# An antibody Fv against a PepSY domain-containing protein

The target is a PepSY domain-containing protein from Isosphaeraceae.

Target sequence: MRRIVPLVATLALVIGCGEGREEDETVVPIDQLPPAVLKAAQEKLPGVTFDSAWKEEEDGQVAYEVRGKAKDGKIRDAKVTPDGRVLEVD

Starting Fv, with heavy (H:) and light (L:) chains each numbered sequentially: VH: QVHLVQSGAEVKKPGASVKVSCKASGYTSDLATIHWVRQAPGQRLEWMGWINLFNGKTRYSQKFQDRVTITRDTSASTAYMELSSLRSEDTAVYYCALRDVVQPGTPPSIWGQGTMVTVSS VL: DIVMTQSPDSLAVSLGERATINCKSSQNLLHKRKGRNYLAWYQQKPGQPPKLLFYWASKRASGVPDRFSGSGSGTDFTLTISSLQAEDVAVYYCHQNFSKPWTFGGGTKVEIK

Here is the predicted structure of the unmutated complex.
Amino acid sequence: MRRIVPLVATLALVIGCGEGREEDETVVPIDQLPPAVLKAAQEKLPGVTFDSAWKEEEDGQVAYEVRGKAKDGKIRDAKVTPDGRVLEVD
Amino acid sequence: QVHLVQSGAEVKKPGASVKVSCKASGYTSDLATIHWVRQAPGQRLEWMGWINLFNGKTRYSQKFQDRVTITRDTSASTAYMELSSLRSEDTAVYYCALRDVVQPGTPPSIWGQGTMVTVSS
Amino acid sequence: DIVMTQSPDSLAVSLGERATINCKSSQNLLHKRKGRNYLAWYQQKPGQPPKLLFYWASKRASGVPDRFSGSGSGTDFTLTISSLQAEDVAVYYCHQNFSKPWTFGGGTKVEIK
Repeated sequence: MRRIVPLVATLALVIGCGEGREEDETVVPIDQLPPAVLKAAQEKLPGVTFDSAWKEEEDGQVAYEVRGKAKDGKIRDAKVTPDGRVLEVD
Repeated sequence: QVHLVQSGAEVKKPGASVKVSCKASGYTSDLATIHWVRQAPGQRLEWMGWINLFNGKTRYSQKFQDRVTITRDTSASTAYMELSSLRSEDTAVYYCALRDVVQPGTPPSIWGQGTMVTVSS
Repeated sequence: DIVMTQSPDSLAVSLGERATINCKSSQNLLHKRKGRNYLAWYQQKPGQPPKLLFYWASKRASGVPDRFSGSGSGTDFTLTISSLQAEDVAVYYCHQNFSKPWTFGGGTKVEIK
């Protein structure tokens, strides 16, 4: 079974973010994440079922935040660059 | 350790321009930006804009948009702030400050020593 | 623009006593999704650049002594020095990095009584 993940997520569009914020953010469906982002998040947070993501930009730096629940029910996040570098996990 | 070293004090006449340099030395992450902030004598700090050192993107405060230009020289790890059409009100200490953008909502944590710019008629 | 209002403008406190500095923002600084207040505190001594004390309202920056604490959420924030030391004489600024342009409070000058 092959997954097709739309590159760039047409979700790079700014939706739901208002002017006057330090950062812009846009909701991204998990199946529209860049493949490198999802792969990196899965490798860093094994066993997490990801259910939400956001594309963010802060001071000209683009990153994705990917969120889901671990097997124990805890909410986990990973912040990942478009090319798959993991910046932060929570 | 990262250090920011700024160029020396300047005295200018109204109508002139000034260009302040800010050299970053030491290890910096790929995710660093330089912010420019000024402080007139006895006054609060005032944000002017930022540059991303690695991709060159900028944003300016609307107040300064028509007179400020922030640039970089990546080979020298240096940012520059140029303010044109100087007025006496522009007399201030000009700071560069480094922000690591890994964690969202963090302010600048490393500051240059400041550059005094005096505009006198 | 978000207006940052500090009180008091100046404060004289005896050595070893508590100093309390208040900061009010004209808009809510809490990022709801991230759960963090985009509020910082800086200390500035004469002839020196600002030194970061706190970010996210209450997160202590490296090297900041335990006698300092930051608290508050939303629009009301407090910097507290539990036992004032001579080296704490400075002007203290709150700062919002929630929206551009970033803005600072007018400062609170802390002196020894």

All structures and binding outcomes here are computed predictions, not measurements.

## CDR-H3 and the acidic surface

The first candidate carries H:p.Pro104Tyr. The proline only grazes Glu23, Glu58 and Lys79 of the target, whose residues carry no prefix. Predicted binding seems stronger than for the starting design, so this becomes the baseline. The tyrosine hydrogen-bonds to Glu56 and lies against Glu56, Glu58 and Lys79, probably covering surface that proline cannot reach. Elsewhere, L:Arg36 gains a salt bridge to Glu88.

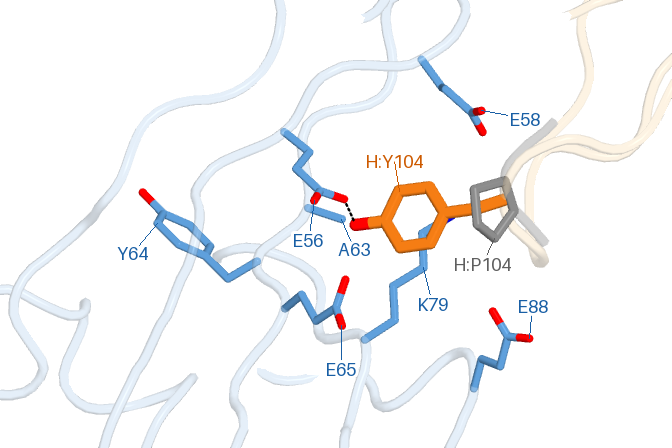
H:p.Pro104Tyr near target Glu56, Glu58 and Lys79, with the old side chain gray, the new one orange and target residues blue. The close-ups each come from a single predicted structure, whose polar contacts are dashed; some don't hold up in repeat predictions, and the text doesn't count them.

H:p.Arg99His replaces an arginine that forms salt bridges with Glu58 and Asp59. Modelled affinity moves downward, and the arginine stays. Histidine touches Glu58 and hydrogen-bonds to Asp59, but, being shorter and mostly neutral, it likely compensates these acids poorly.

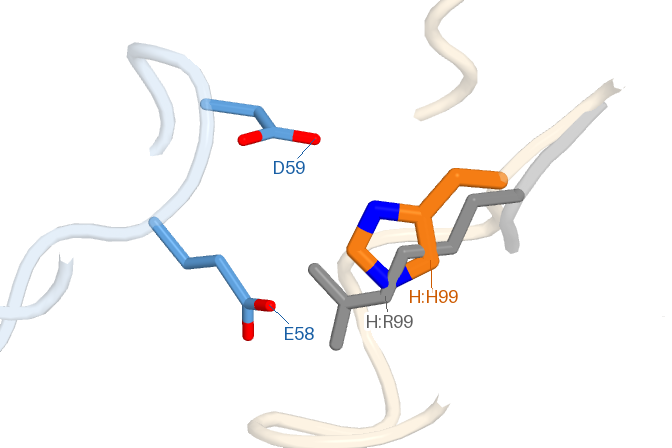
H:p.Arg99His beside target Glu58 and Asp59.

## CDR-L1 at Glu56 and Glu65

L:p.Lys34His alters a lysine paired with Glu56 and Glu65. Predicted binding is up, and the edit joins the baseline. Histidine hydrogen-bonds to both acids, while neighboring L:Arg33 no longer has its charge close to target Arg67. Less crowding of positive charge may explain the gain.

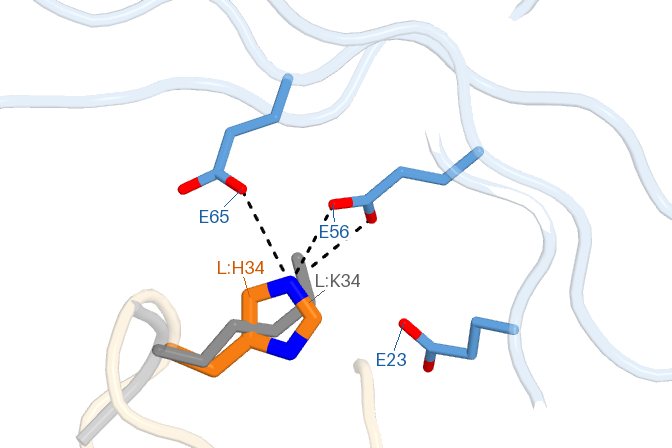
L:p.Lys34His near target Glu56 and Glu65, with the old binder overlaid on the new pose.

Next door, L:p.Arg33Gln changes a residue that forms salt bridges with Glu25, Glu56 and Glu65, rests on Trp54 and makes a backbone hydrogen bond with Arg67. Binding seems weaker than the baseline's in the model, so the edit is dropped. Glutamine keeps the Trp54 and Arg67 contacts and hydrogen-bonds to Glu65, but the salt bridges vanish. This acidic cluster apparently still wants a positive partner.

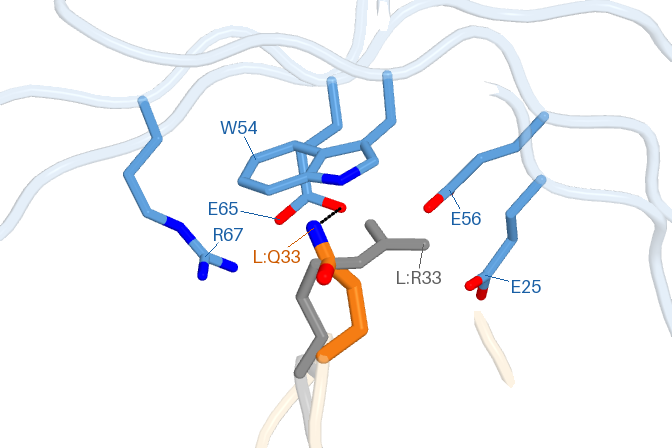
L:p.Arg33Gln among target Glu25, Trp54, Glu56, Glu65 and Arg67.

## Around the Asp59 loop and Glu22

H:p.Thr33Ser trims a threonine that touches and hydrogen-bonds to Asp59. Computed affinity barely moves, and the baseline stands. Serine makes the same contacts, suggesting that the hydroxyl matters more than the methyl.

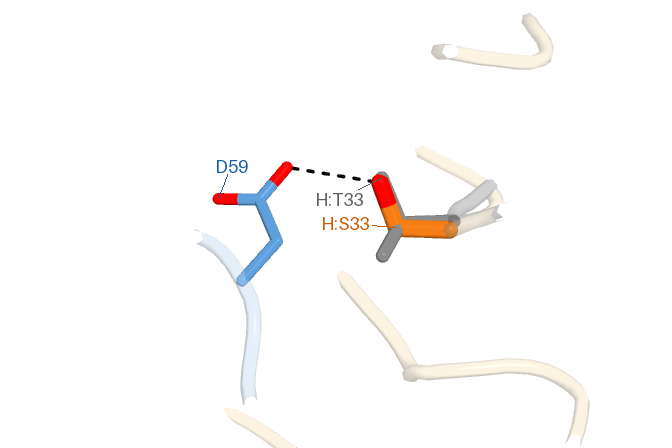
H:p.Thr33Ser beside target Asp59.

One candidate combines H:p.Arg99Lys, H:p.Tyr104Met and L:p.Lys100Arg. In the baseline, H:Arg99 pairs with Glu58 and Asp59, H:Tyr104 contacts Glu56, Lys79 and Glu88, and L:Lys100 pairs with Glu22 and Asp59. Predicted binding is down, and none is kept. H:Lys99 preserves the salt bridges, but H:Met104 lies on Glu56 and Glu58 without the tyrosine's hydrogen bonds. L:Arg100 switches to Asp24, close to the like charge of Arg21. The loss cannot be assigned to any one edit.

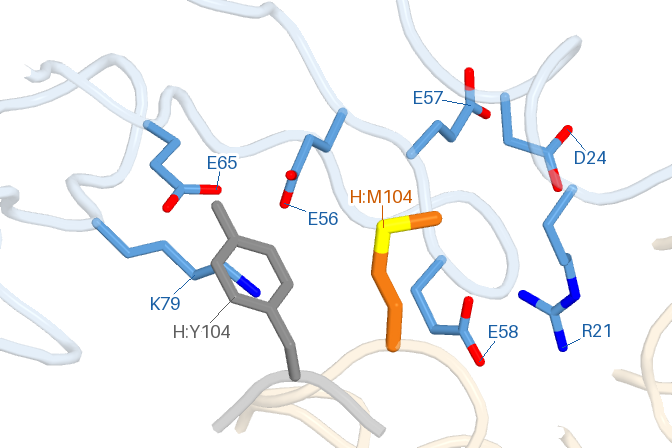
H:p.Tyr104Met with target residues including Glu56, Glu58 and Lys79.

L:p.Lys100Tyr, on its own, replaces that lysine partner of Glu22 and Asp59. Predicted binding seems level with the baseline, which is retained. Tyrosine scarcely reaches either acid, so the lysine's salt bridges may contribute little overall.

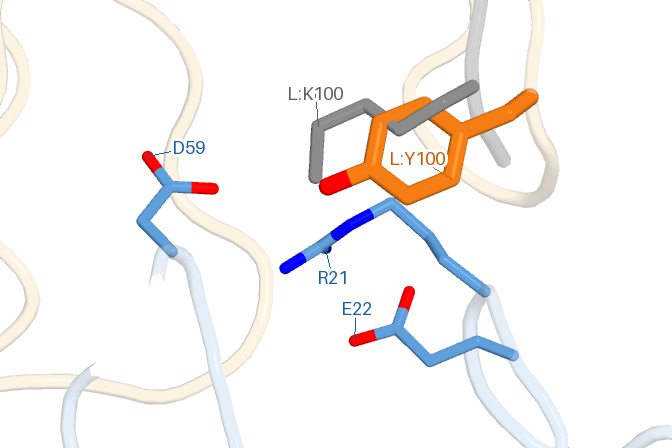
L:p.Lys100Tyr near target Arg21, Glu22 and Asp59.

L:p.Tyr38Trp enlarges a residue that just brushes Glu58. Expected affinity falls, and the edit is set aside. Tryptophan meets Glu23, but hydrogen bonds disappear from L:His31 to Glu25, L:His34 to Glu65 and H:Tyr104 to Glu88. The bulkier ring may unsettle its neighbors.

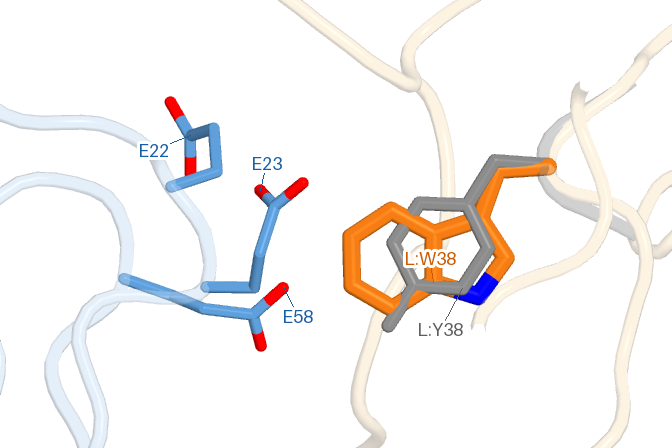
L:p.Tyr38Trp near target Glu22, Glu23 and Glu58, with the old binder overlaid on the new pose.

H:p.Asn55Ile removes an amide that hydrogen-bonds to the backbone of Gly60. Modelled binding is essentially flat, leaving the baseline unchanged. Isoleucine only skims Gly60 and Gln61, so that bond looks dispensable.

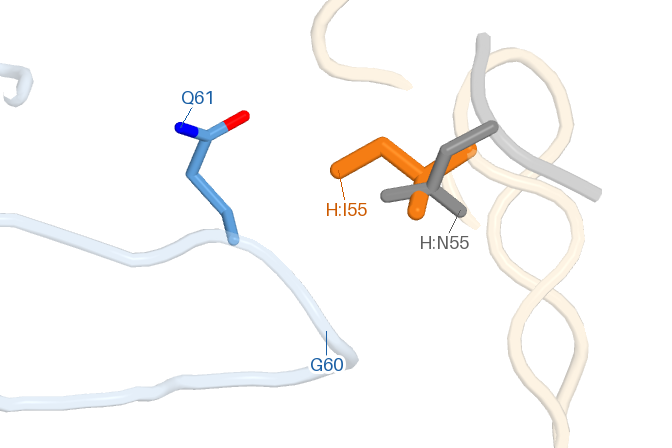
H:p.Asn55Ile beside target Gly60 and Gln61.

H:p.Arg99Leu puts a hydrocarbon side chain where arginine pairs with Glu58 and Asp59. Binding seems weaker in the prediction, and arginine is retained. Leucine hardly contacts Asp59, and hydrogen bonds from H:Thr33 to Asp59, H:Val101 to Lys79 and H:Gly105 to Glu58 are lost. The arginine may help hold this whole network together.

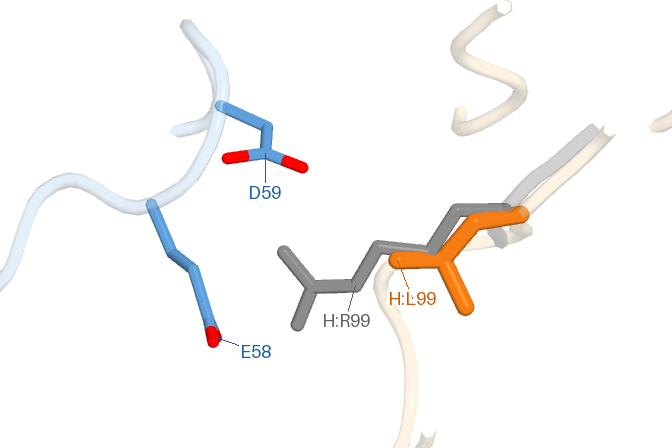
H:p.Arg99Leu beside target Glu58 and Asp59.

## CDR-H3 with its neighboring loops

H:p.Leu31His, H:p.Gln103Arg and H:p.Tyr104Pro arrive together. The leucine rests on Gln61, the glutamine hydrogen-bonds to Glu88, and the tyrosine contacts Glu56, Lys79 and Glu88. Predicted affinity drops sharply, and the baseline holds. H:His31 and H:Pro104 make only glancing contacts, while H:Arg103 touches Glu88 without a salt bridge. Undoing the earlier tyrosine gain probably contributes, though the other edits may too.

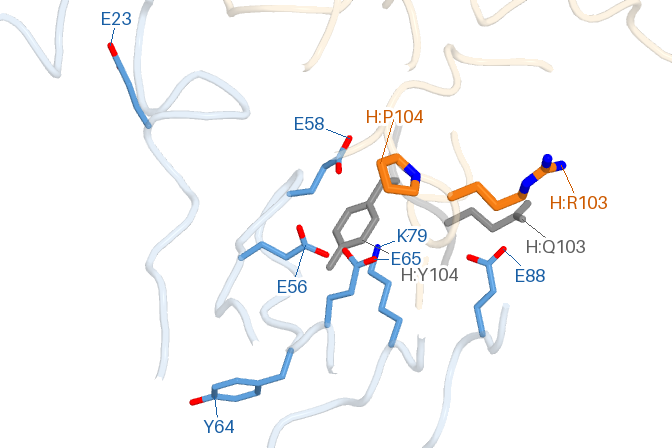
H:p.Tyr104Pro and H:p.Gln103Arg with target residues including Glu56, Glu58, Lys79 and Glu88.

Another candidate joins H:p.Trp50Asn, H:p.Tyr104His and L:p.Arg33Met. The tryptophan covers Asp59 and Gly60, the tyrosine spans Glu56, Lys79 and Glu88, and the arginine engages Glu25, Glu56 and Glu65. Computed binding is far below the baseline, and all are discarded. The complex cannot be placed reliably, so there are no new contacts to interpret. Losing large side chains across the interface is a plausible cause, but their shares are unknown.

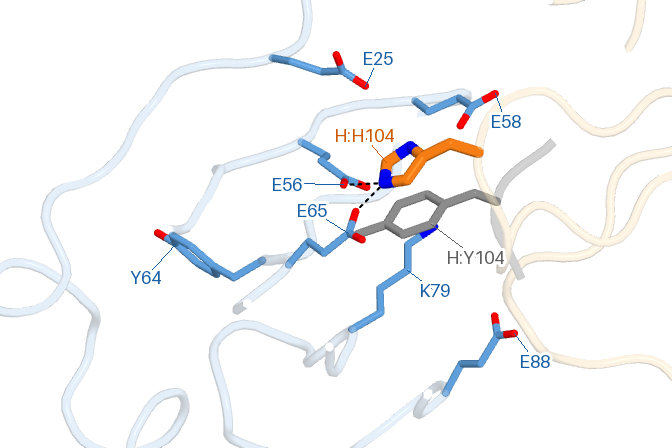
H:p.Tyr104His with target residues including Glu56, Glu58 and Lys79.

H:p.Thr33Ser returns alongside H:p.Val101Leu and L:p.Tyr38Leu. The threonine bonds to Asp59; the valine touches Asp59 and Gln61 and has a backbone hydrogen bond with Lys79; the tyrosine brushes Glu58. Predicted binding seems stronger, and all three enter the baseline. H:Ser33 keeps its bond, H:Leu101 lies against Glu58 and Asp59 while still holding Lys79, and L:Leu38 has no stable target contact. Hydrogen bonds from H:Gln103 to Glu88 and H:Tyr104 to Glu56 are lost. Serine alone made little difference, so the leucines may improve the fit, but neither is isolated.

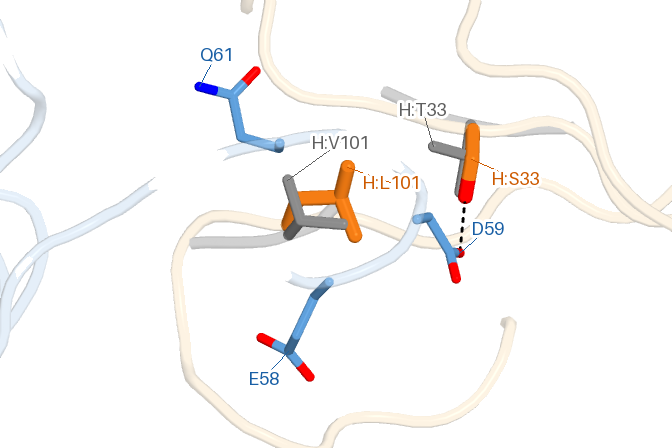
H:p.Val101Leu and H:p.Thr33Ser near target Glu58, Asp59 and Gln61, with the old binder overlaid on the new pose.

## CDR-L3 and the length of CDR-H3

L:p.Lys100Tyr is tried on this baseline, where the lysine pairs with Asp59. Modelled affinity stays about where it was, and the lysine remains. Tyrosine now hydrogen-bonds to Asp59, again suggesting that charge is optional here.

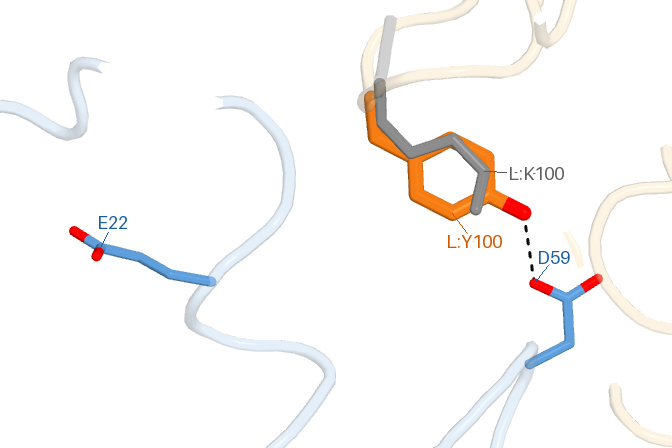
L:p.Lys100Tyr near target Glu22 and Asp59.

H:p.Ser109Gly changes a residue with no lasting contact with the target. Predicted binding is flat, and the edit is not adopted. Glycine makes no stable contact either, which likely explains the indifference.

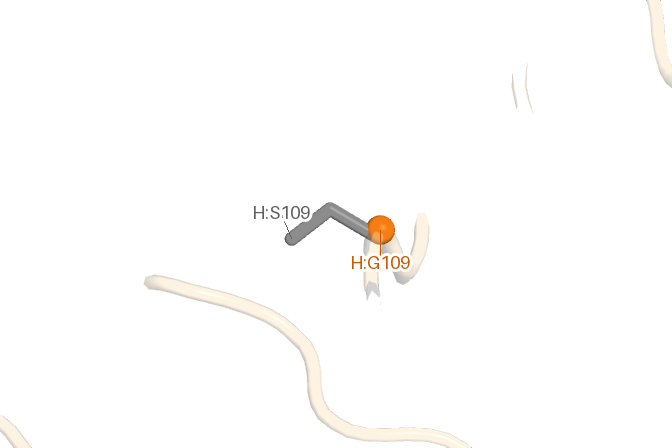
H:p.Ser109Gly, with no target residue close enough to draw.

H:p.Val102Ile extends a valine that rests on Leu87 and bonds through its backbone to Lys79. Computed binding seems on a par with the baseline, so valine stays. Isoleucine preserves both contacts, and its extra carbon apparently adds little.

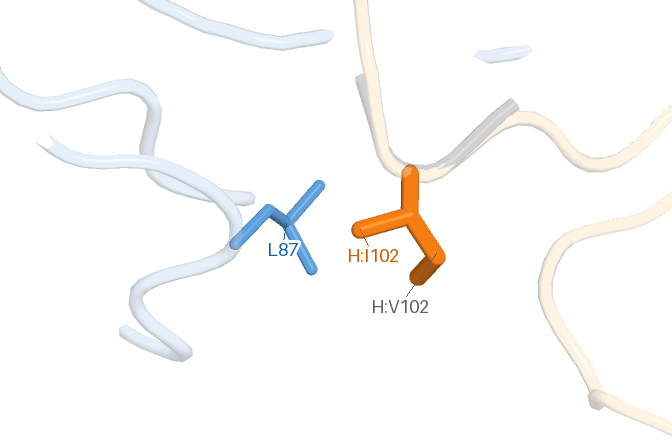
H:p.Val102Ile beside target Leu87.

H:p.Arg99Tyr replaces an arginine that now forms salt bridges with Glu22, Glu23, Glu58 and Asp59. Predicted affinity declines, and the baseline is kept. Tyrosine lies against Glu58 and Asp59 and hydrogen-bonds to Glu58, but the salt bridges are gone and the binder shifts on the target. As with histidine and leucine, the missing positive charge is the likely cost.

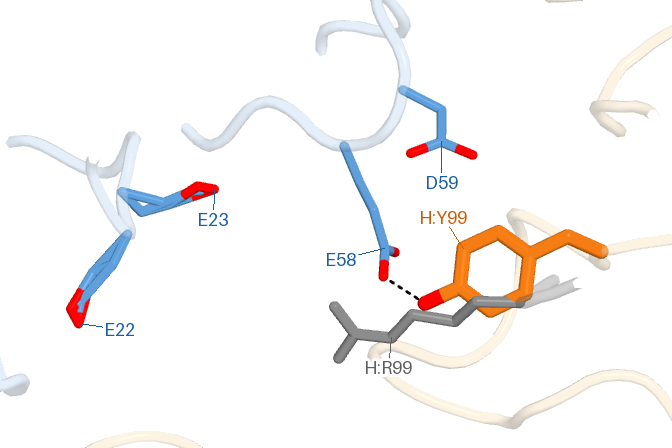
H:p.Arg99Tyr among target Glu22, Glu23, Glu58 and Asp59.

## What this target wants from a binder

The best design carries H:p.Thr33Ser, H:p.Val101Leu, H:p.Pro104Tyr, L:p.Lys34His and L:p.Tyr38Leu. Its interface is modelled with confidence, and its predicted binding is far stronger than the starting design's.

Final sequence: VH: QVHLVQSGAEVKKPGASVKVSCKASGYTSDLASIHWVRQAPGQRLEWMGWINLFNGKTRYSQKFQDRVTITRDTSASTAYMELSSLRSEDTAVYYCALRDLVQYGTPPSIWGQGTMVTVSS VL: DIVMTQSPDSLAVSLGERATINCKSSQNLLHKRHGRNLLAWYQQKPGQPPKLLFYWASKRASGVPDRFSGSGSGTDFTLTISSLQAEDVAVYYCHQNFSKPWTFGGGTKVEIK

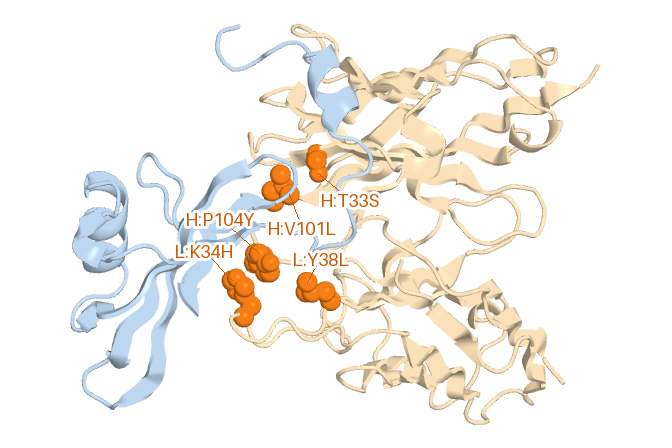
The final complex, with the target pale blue, the binder pale orange and side chains that differ from the start as orange spheres.

The predictions favor positive charge at particular places on this acidic surface: H:Arg99 among Glu22, Glu23, Glu58 and Asp59, and L:Arg33 by Glu25 and Glu56. More charge is not always better, since histidine is preferred to lysine at L:34, and L:100 accepts tyrosine.

They also favor tyrosine at H:104 over Glu56 and Glu58, a small hydroxyl at H:33 for Asp59, and aliphatic side chains at H:101 and H:102, whose backbones hold Lys79. The leucines at H:101 and L:38 are supported only as part of a combination. H:Trp50, H:His35 and H:Asn52 surround the Asp59 loop, and H:Asp30 and L:Arg36 supply further salt bridges, though none of these is tested alone. H:55 and H:109 tolerate the changes tried.

The models argue against neutral replacements for H:Arg99 or L:Arg33, proline at H:104, tryptophan at L:38, and removing several large contact residues at once.